User: The target is the colanic acid biosynthesis acetyltransferase WcaF: MLEKNTITDPVFPISFKIKRLIWMVFYLIFFKFSPNFLFSYRAALLRLWGANVSNKARIYPTAKIWWPQNLTMDDLATIGPDVTVYNQGNIKIEESAIISQGAHLCASTHDYNDPLHPLVLAPISIGKNVWVCSEAFIGPNVTLAEGTVVGARAVVSKNTDEWAVYAGNPAKRIKSREWNL

The starting nanobody, numbered sequentially along its chain, is: QVQLVESGGGSVQAGGSLRLSCAASGNTFRINAMGWFRQGPGKEREGVASIYTGFGATYYTDSVKGRFTISQDNAKNTIYLQMNSLKPEDTAMYFCAGGRSAQGRLRGPPDYDYWGRGTQVTVSS

Predicted structure:
Amino acid sequence: MLEKNTITDPVFPISFKIKRLIWMVFYLIFFKFSPNFLFSYRAALLRLWGANVSNKARIYPTAKIWWPQNLTMDDLATIGPDVTVYNQGNIKIEESAIISQGAHLCASTHDYNDPLHPLVLAPISIGKNVWVCSEAFIGPNVTLAEGTVVGARAVVSKNTDEWAVYAGNPAKRIKSREWNL
Amino acid sequence: QVQLVESGGGSVQAGGSLRLSCAASGNTFRINAMGWFRQGPGKEREGVASIYTGFGATYYTDSVKGRFTISQDNAKNTIYLQMNSLKPEDTAMYFCAGGRSAQGRLRGPPDYDYWGRGTQVTVSS
Repeated sequence: MLEKNTITDPVFPISFKIKRLIWMVFYLIFFKFSPNFLFSYRAALLRLWGANVSNKARIYPTAKIWWPQNLTMDDLATIGPDVTVYNQGNIKIEESAIISQGAHLCASTHDYNDPLHPLVLAPISIGKNVWVCSEAFIGPNVTLAEGTVVGARAVVSKNTDEWAVYAGNPAKRIKSREWNL
Repeated sequence: QVQLVESGGGSVQAGGSLRLSCAASGNTFRINAMGWFRQGPGKEREGVASIYTGFGATYYTDSVKGRFTISQDNAKNTIYLQMNSLKPEDTAMYFCAGGRSAQGRLRGPPDYDYWGRGTQVTVSS
């Protein structure tokens, strides 16, 4: 016999909602309108709020970060202008990976097969030297392997191969990335 | 690669208290929720309490609300279960689990990919 052991409490406690509001206000005052060249300053602000972000990481001021504590960025990892970092789940961006203007990283979903629609935190891992082109969407639970290129406006819902180019919706591998050093 | 190690189980009389601990080690990147499950003799495993470790939201099954408290120490990658006002029906093997969802139905794998070996809790009348 199956008995439901489900917890049906609200998704976010009031205390966390207050912390998020404080972050949103802090972001507006100190982060969003900072000069573009102040990359170390923005990295430091994210670390103040609990992010694991290298001092050499590059985050543009108009990038929207849902919760700094859930963000990891290695050296020279770049989040471009107007990127949405929807990191309810953890997002890790490895060395020299580039997330171009207007891309969307979505690290959560809801289980549509469950009547209670529970929140599922589904981490995104962006490997070294990955290039996520403009306005691409990276879905929950996706690993972009080292060297992946995701074409502009592509929608990636599955893990990728190393050093491969993906395009379209749904994104499919279209060729190898021939990175000539 | 990930290990979950429970401790703090034991025997106690009804009305007593116990505190369970679960330490996570290894690569915890994919652990965004942790929880406690229990399995009594001849019963199916059931969820007890869970937490979204990133923002501290907690959830409880109805039979333990007001008696059990889940908490965390993120610096140590550890969650706790404070069990007060224990009843004989709380007797079970208690398992720590790590995964992706703490809300709604407390489920095994797809939501919880990592499991401890369990710690026994016995509540006598």

Where do they meet?

Model: All structures and binding effects here are computed predictions, not laboratory measurements. The site centres on the target's stretch from Leu119 to Ser125, flanked by Asn90, Asn141 and a greasy patch around Phe12 and Phe16. All three of the nanobody's CDR loops reach it.

User: What does G54P/S101Y do?

Model: This mutant ranks far worse than the start. Gly54 in CDR2 had a backbone hydrogen bond to target Trp67, and Ser101 in CDR3 bonded to target Leu119's backbone. The mutant has no reliable placement, so its contacts cannot explain the drop.

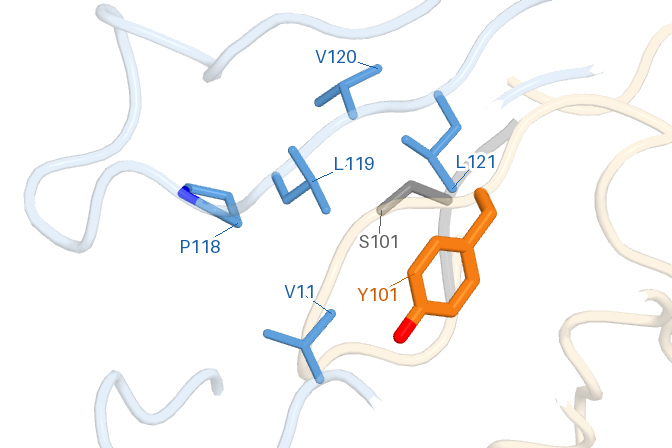
S101Y near target Leu119 and Val120, with the old side chain gray, the new one orange and target residues blue. These views use one predicted model apiece and draw its polar contacts as dashes; the discussion ignores those that don't recur across predictions.

User: And R30N/F55W?

Model: It is expected to hurt. In CDR1, Asn30 gives up arginine's hydrogen bonds to target Asn141 and Thr143. The larger Trp55 adds target Pro13 to its contacts, but the nanobody shifts and loses bonds to the backbone of target Leu119 and Leu121.

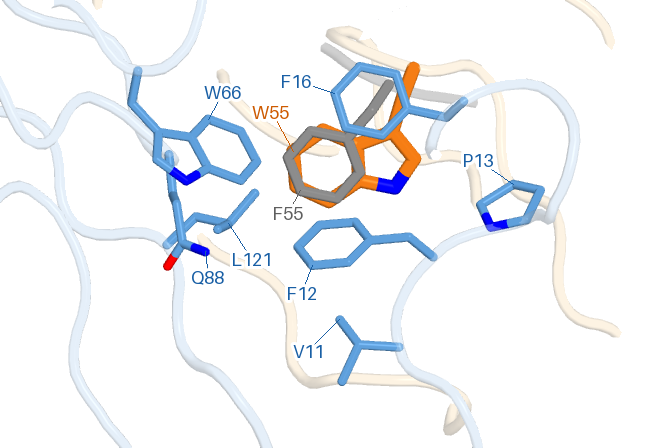
F55W beside target Phe12, Pro13 and Phe16.

User: What about S101Y/G108T?

Model: Weaker binding is predicted. Tyr101 loses serine's bond and only grazes target Leu119 and Val120, while Thr108 in CDR3 hardly reaches the target. The pose moves, and binder Tyr52 lets go of target Leu119 and Leu121.

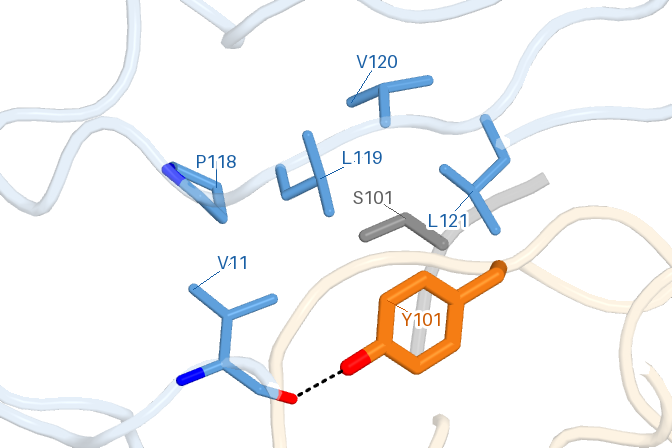
S101Y with target Leu119, Val120 and Leu121.

User: How does R30L/G54P/Q103R fare?

Model: It ranks better and becomes the current lead. Leu30 drops arginine's hydrogen bonds, Pro54 rests on target Leu121, and Arg103 in CDR3 leaves target Val11, Pro118 and Leu119 for Val120. The nanobody resettles, with its Ile31 backbone bonding to target Asn90 and its Arg100 to target Asn141. The new seating may matter more than any single edit.

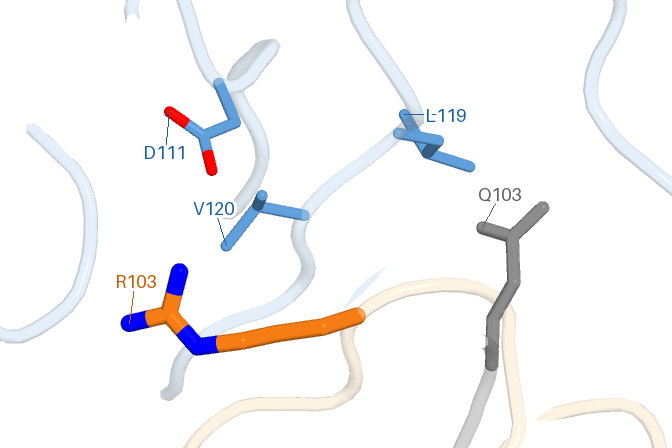
Q103R near target Val120, with the old binder laid onto the new pose.

User: What happens with A57I/R105Y?

Model: The pair ranks worse than the current lead. Ile57 in CDR2 presses against target Val11, Phe12 and Pro13, which alanine at most brushed. Tyr105 in CDR3 trades a salt bridge with target Asp114 for contact with Pro118, and binder Pro54 leaves target Leu121. The added packing apparently fails to cover the losses.

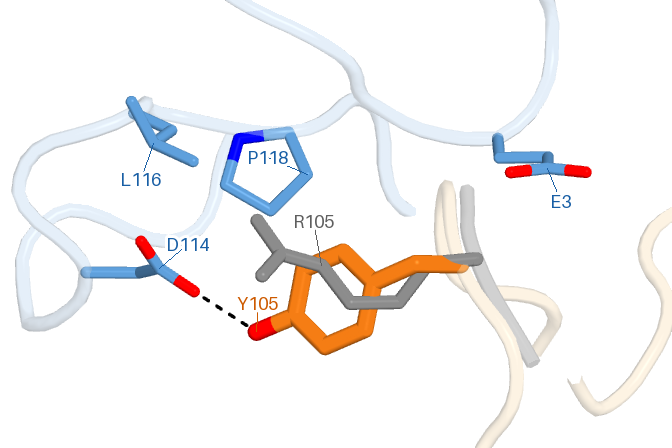
R105Y near target Asp114 and Pro118.

User: And L30I/N32Q/P54G?

Model: Its rank is about the same, so the current lead stays. Ile30 skims target Pro123 as leucine did. The longer Gln32 in CDR1 keeps the bond to target Asn90's backbone and reaches Ala122 and Pro123, while Gly54 gives up target Leu121. These changes may cancel out.

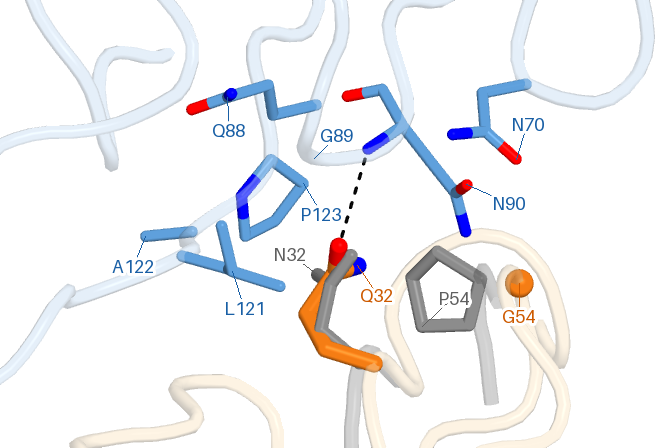
N32Q and P54G around target Asn90, Leu121 and Pro123.

User: What does F55Y/A102P do?

Model: This mutant is predicted to bind more weakly. Tyr55 gains hydrogen bonds to target Asn70 and Gln88 but loses Leu119. Ala102 in CDR3 paired backbone to backbone with target Leu121, and Pro102 has no lasting contact. Proline lacks an amide hydrogen, which could explain the lost pairing.

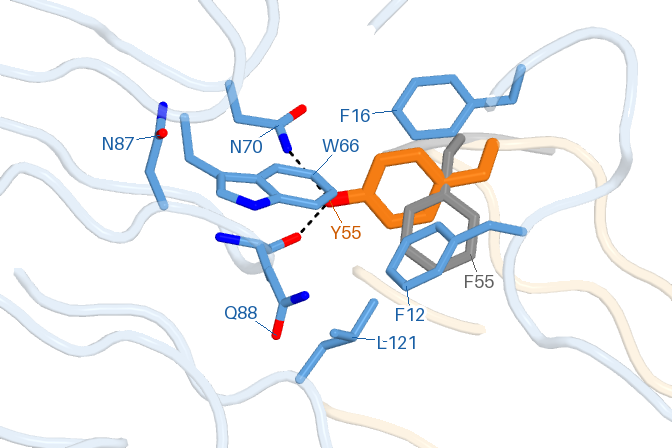
F55Y among target Phe16, Asn70 and Gln88.

User: How about L30Y/A102S?

Model: It is expected to hurt a lot. Tyr30 sits more fully on target Pro123. Ser102 keeps the backbone bond to target Leu121 but loses alanine's packing there, perhaps because a hydroxyl suits leucine poorly. Binder Ile31 also loses its bond to target Asn90.

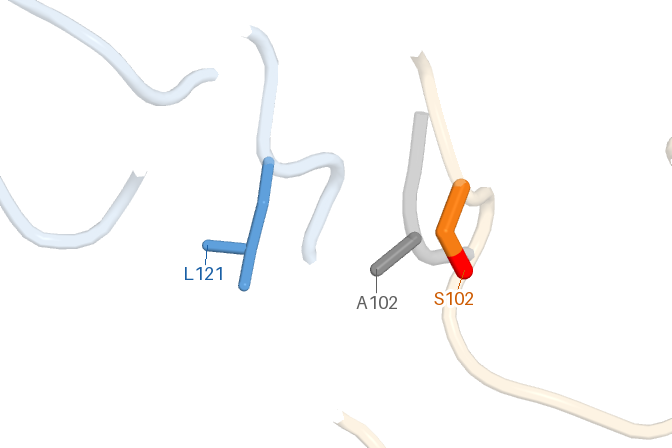
A102S beside target Leu121.

User: And F29K/Y59L?

Model: The result ranks far worse. Phe29 in CDR1 lay against target Lys92 and Ser125, whereas Tyr59 in CDR2 only brushed target Val11. No dependable pose emerges, so repulsion between the new lysine and target Lys92 is only a guess.

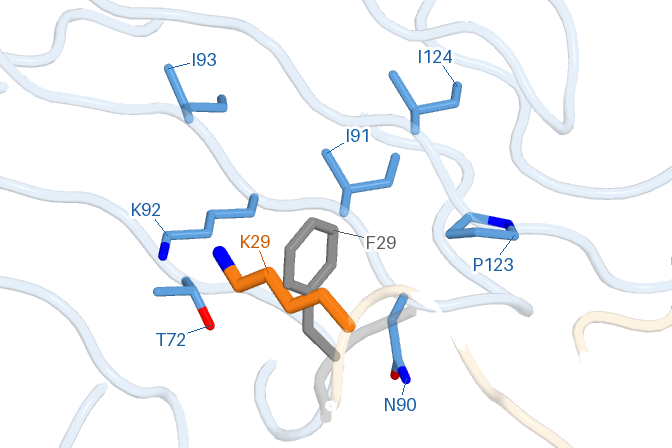
F29K near target Asn90 and Lys92, with the mutant laid onto the earlier design's pose.

User: What comes of F55W/R103E?

Model: Much weaker binding is predicted. Trp55 spreads onto target Pro13 and Trp66, and Glu103 moves from target Val120 to bond with Leu119's backbone. However, binder Ala102 loses target Leu121, and binder Asn32 loses its bond to target Asn90. Those anchors may be worth more than the new contacts.

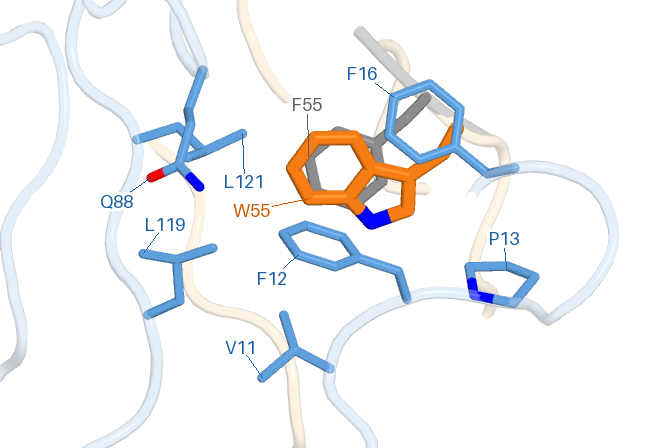
F55W with target Phe12, Pro13 and Leu119.

User: And F55W/R105H?

Model: That ranks worse. Trp55 keeps phenylalanine's partners and adds target Gln88. The shorter, mostly neutral His105 cannot keep the salt bridge to target Asp114. Either the extra bulk or the lost charge could be responsible.

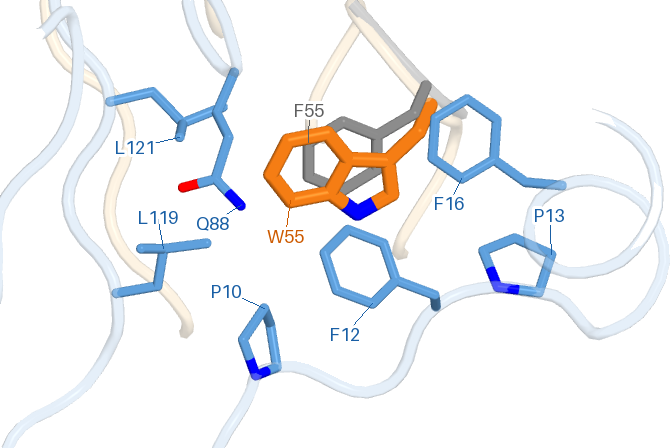
F55W near target Phe16, Gln88 and Leu121.

User: What about F29M/A57M?

Model: These edits are expected to hurt badly. Met29 retains the backbone bond to target Asn90 but leaves Lys92 and Ser125, suggesting that a flexible chain replaces the flat ring poorly. Met57 fills in against target Val11 to Pro13, and as with Ile57, binder Pro54 comes off target Leu121.

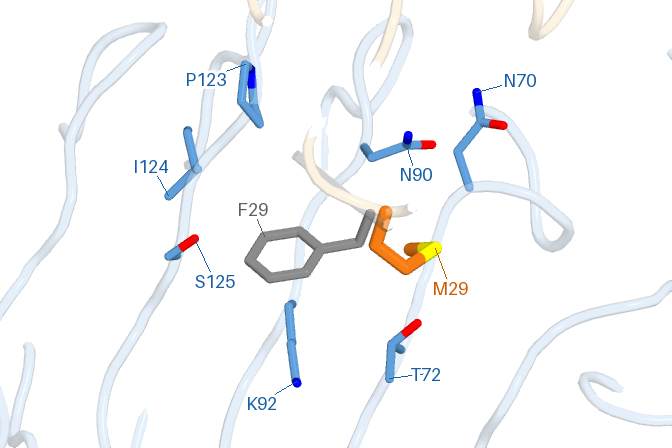
F29M near target Asn90, Lys92 and Ser125.

User: How does A102M/R103W do?

Model: It ranks far worse. Met102 preserves alanine's bond and packing with target Leu121, but Trp103 only glances off target Val120, where arginine lay closely. Binder Tyr52 and Pro54 also lose contacts with target Leu119 and Leu121, respectively, so the added bulk may disturb the neighbouring loop.

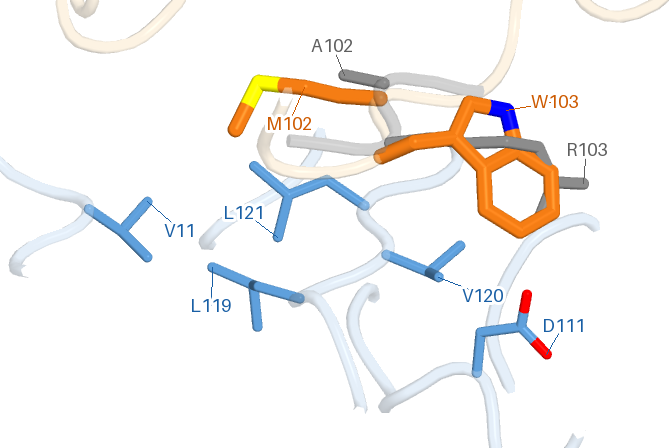
A102M and R103W along target Leu119, Val120 and Leu121.

User: And L30W/G56V?

Model: The mutant is predicted to bind far more weakly. Leu30 had only light contact with target Pro123, and Gly56 in CDR2 with target Pro13. There is no trustworthy pose to inspect, though valine might strain a turn that glycine accommodates.

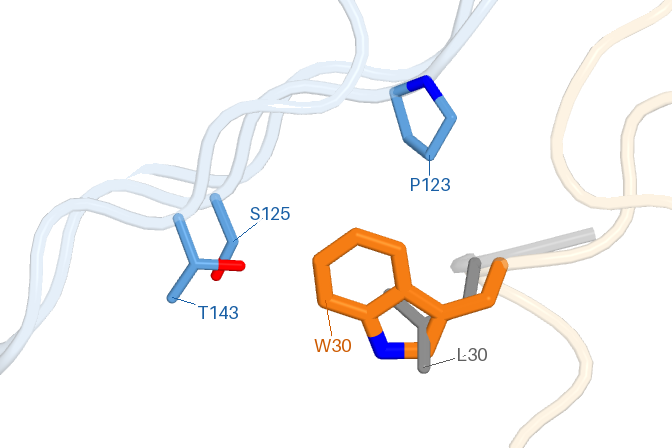
L30W near target Pro123, Ser125 and Thr143.

User: What does F29W/S101Y do?

Model: Tighter binding is predicted, making this the current lead. Trp29 keeps the contacts with target Asn90 and Lys92 and hydrogen-bonds to Ser125, plausibly through its ring NH. Where serine had only faint contact, Tyr101 lies against target Val120 and Ala122 and bonds to Asn141. S101Y featured in losing mutants of the starting design, so its value may depend on the new seating or its partner edit.

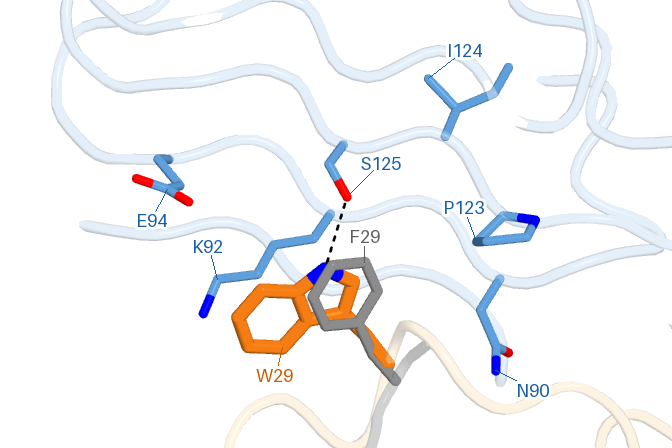
F29W beside target Asn90, Lys92 and Ser125.

User: And G108T/P110E?

Model: It is expected to help, and takes over as the current lead. Neither CDR3 position holds the target before or after, and binder Arg105 even loses its salt bridge to target Asp114. The contacts do not explain the gain, though a change in loop shape might.

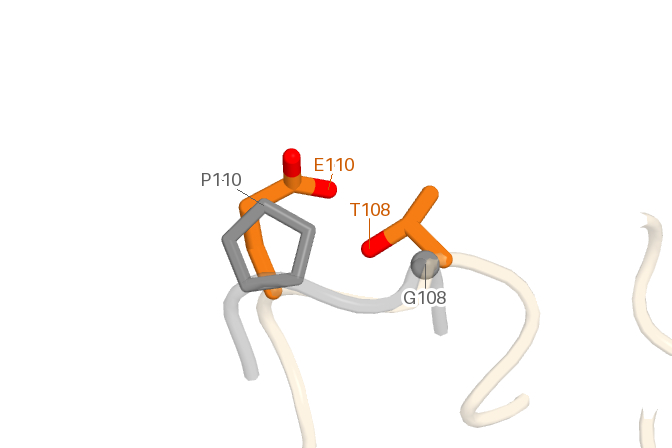
G108T and P110E, with no target residue close enough to draw.

User: What about Y59E/R103Q/R105F?

Model: This one ranks far worse. Glu59 loses tyrosine's contact with target Pro10, and Phe105 finds no partner where arginine skimmed target Thr6 and Thr8. Gln103 exchanges target Val120 for backbone bonds to Asp9 and Leu119. The pose shifts, taking binder Asn32 and Pro54 off target Leu121, which may outweigh the new bonds.

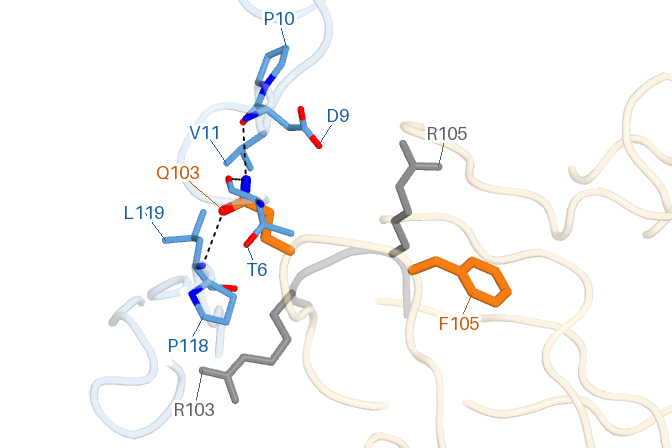
R103Q and R105F near target Asp9, Val11 and Leu119, with the old binder laid onto the new pose.

User: Which design is best overall?

Model: The one combining R30L/G54P/Q103R, F29W/S101Y and G108T/P110E ranks far better than the start and has a confidently predicted interface: QVQLVESGGGSVQAGGSLRLSCAASGNTWLINAMGWFRQGPGKEREGVASIYTPFGATYYTDSVKGRFTISQDNAKNTIYLQMNSLKPEDTAMYFCAGGRYARGRLRTPEDYDYWGRGTQVTVSS

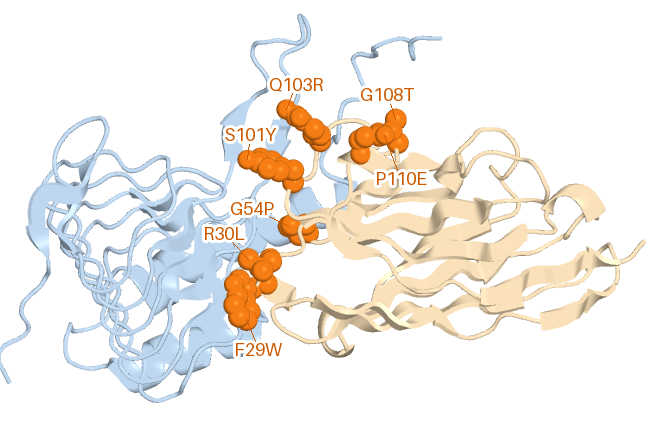
The final complex, with the target pale blue, the binder pale orange and side chains that differ from the start as orange spheres.

User: What does this target want from a binder?

Model: The predictions favor a nanobody gathered around target Leu121, with binder Asn32, Tyr52, Pro54 and Phe55 against its side chain and a small Ala102 pairing with its backbone. Phe55 also covers target Phe12 and Phe16, while CDR1 hydrogen-bonds to target Asn90.

They also favor aromatics that can both pack and hydrogen-bond, with Trp29 at target Lys92 and Ser125, and Tyr101 at target Val120 and Asn141. Long arginines suit binder positions 100 and 103, against target Pro123 and Val120, and a medium aliphatic suits position 30. Thr108 with Glu110 is favored without direct contact.

Since edits always came in groups, the warnings are tentative. The predictions argue against enlarging binder positions 55 or 57, removing the ring at 29 or 59, putting aromatics at 30 or 105, and replacing Ala102 or Arg103. Extra contacts rarely seem to pay when the hold on target Leu121 or Asn90 loosens.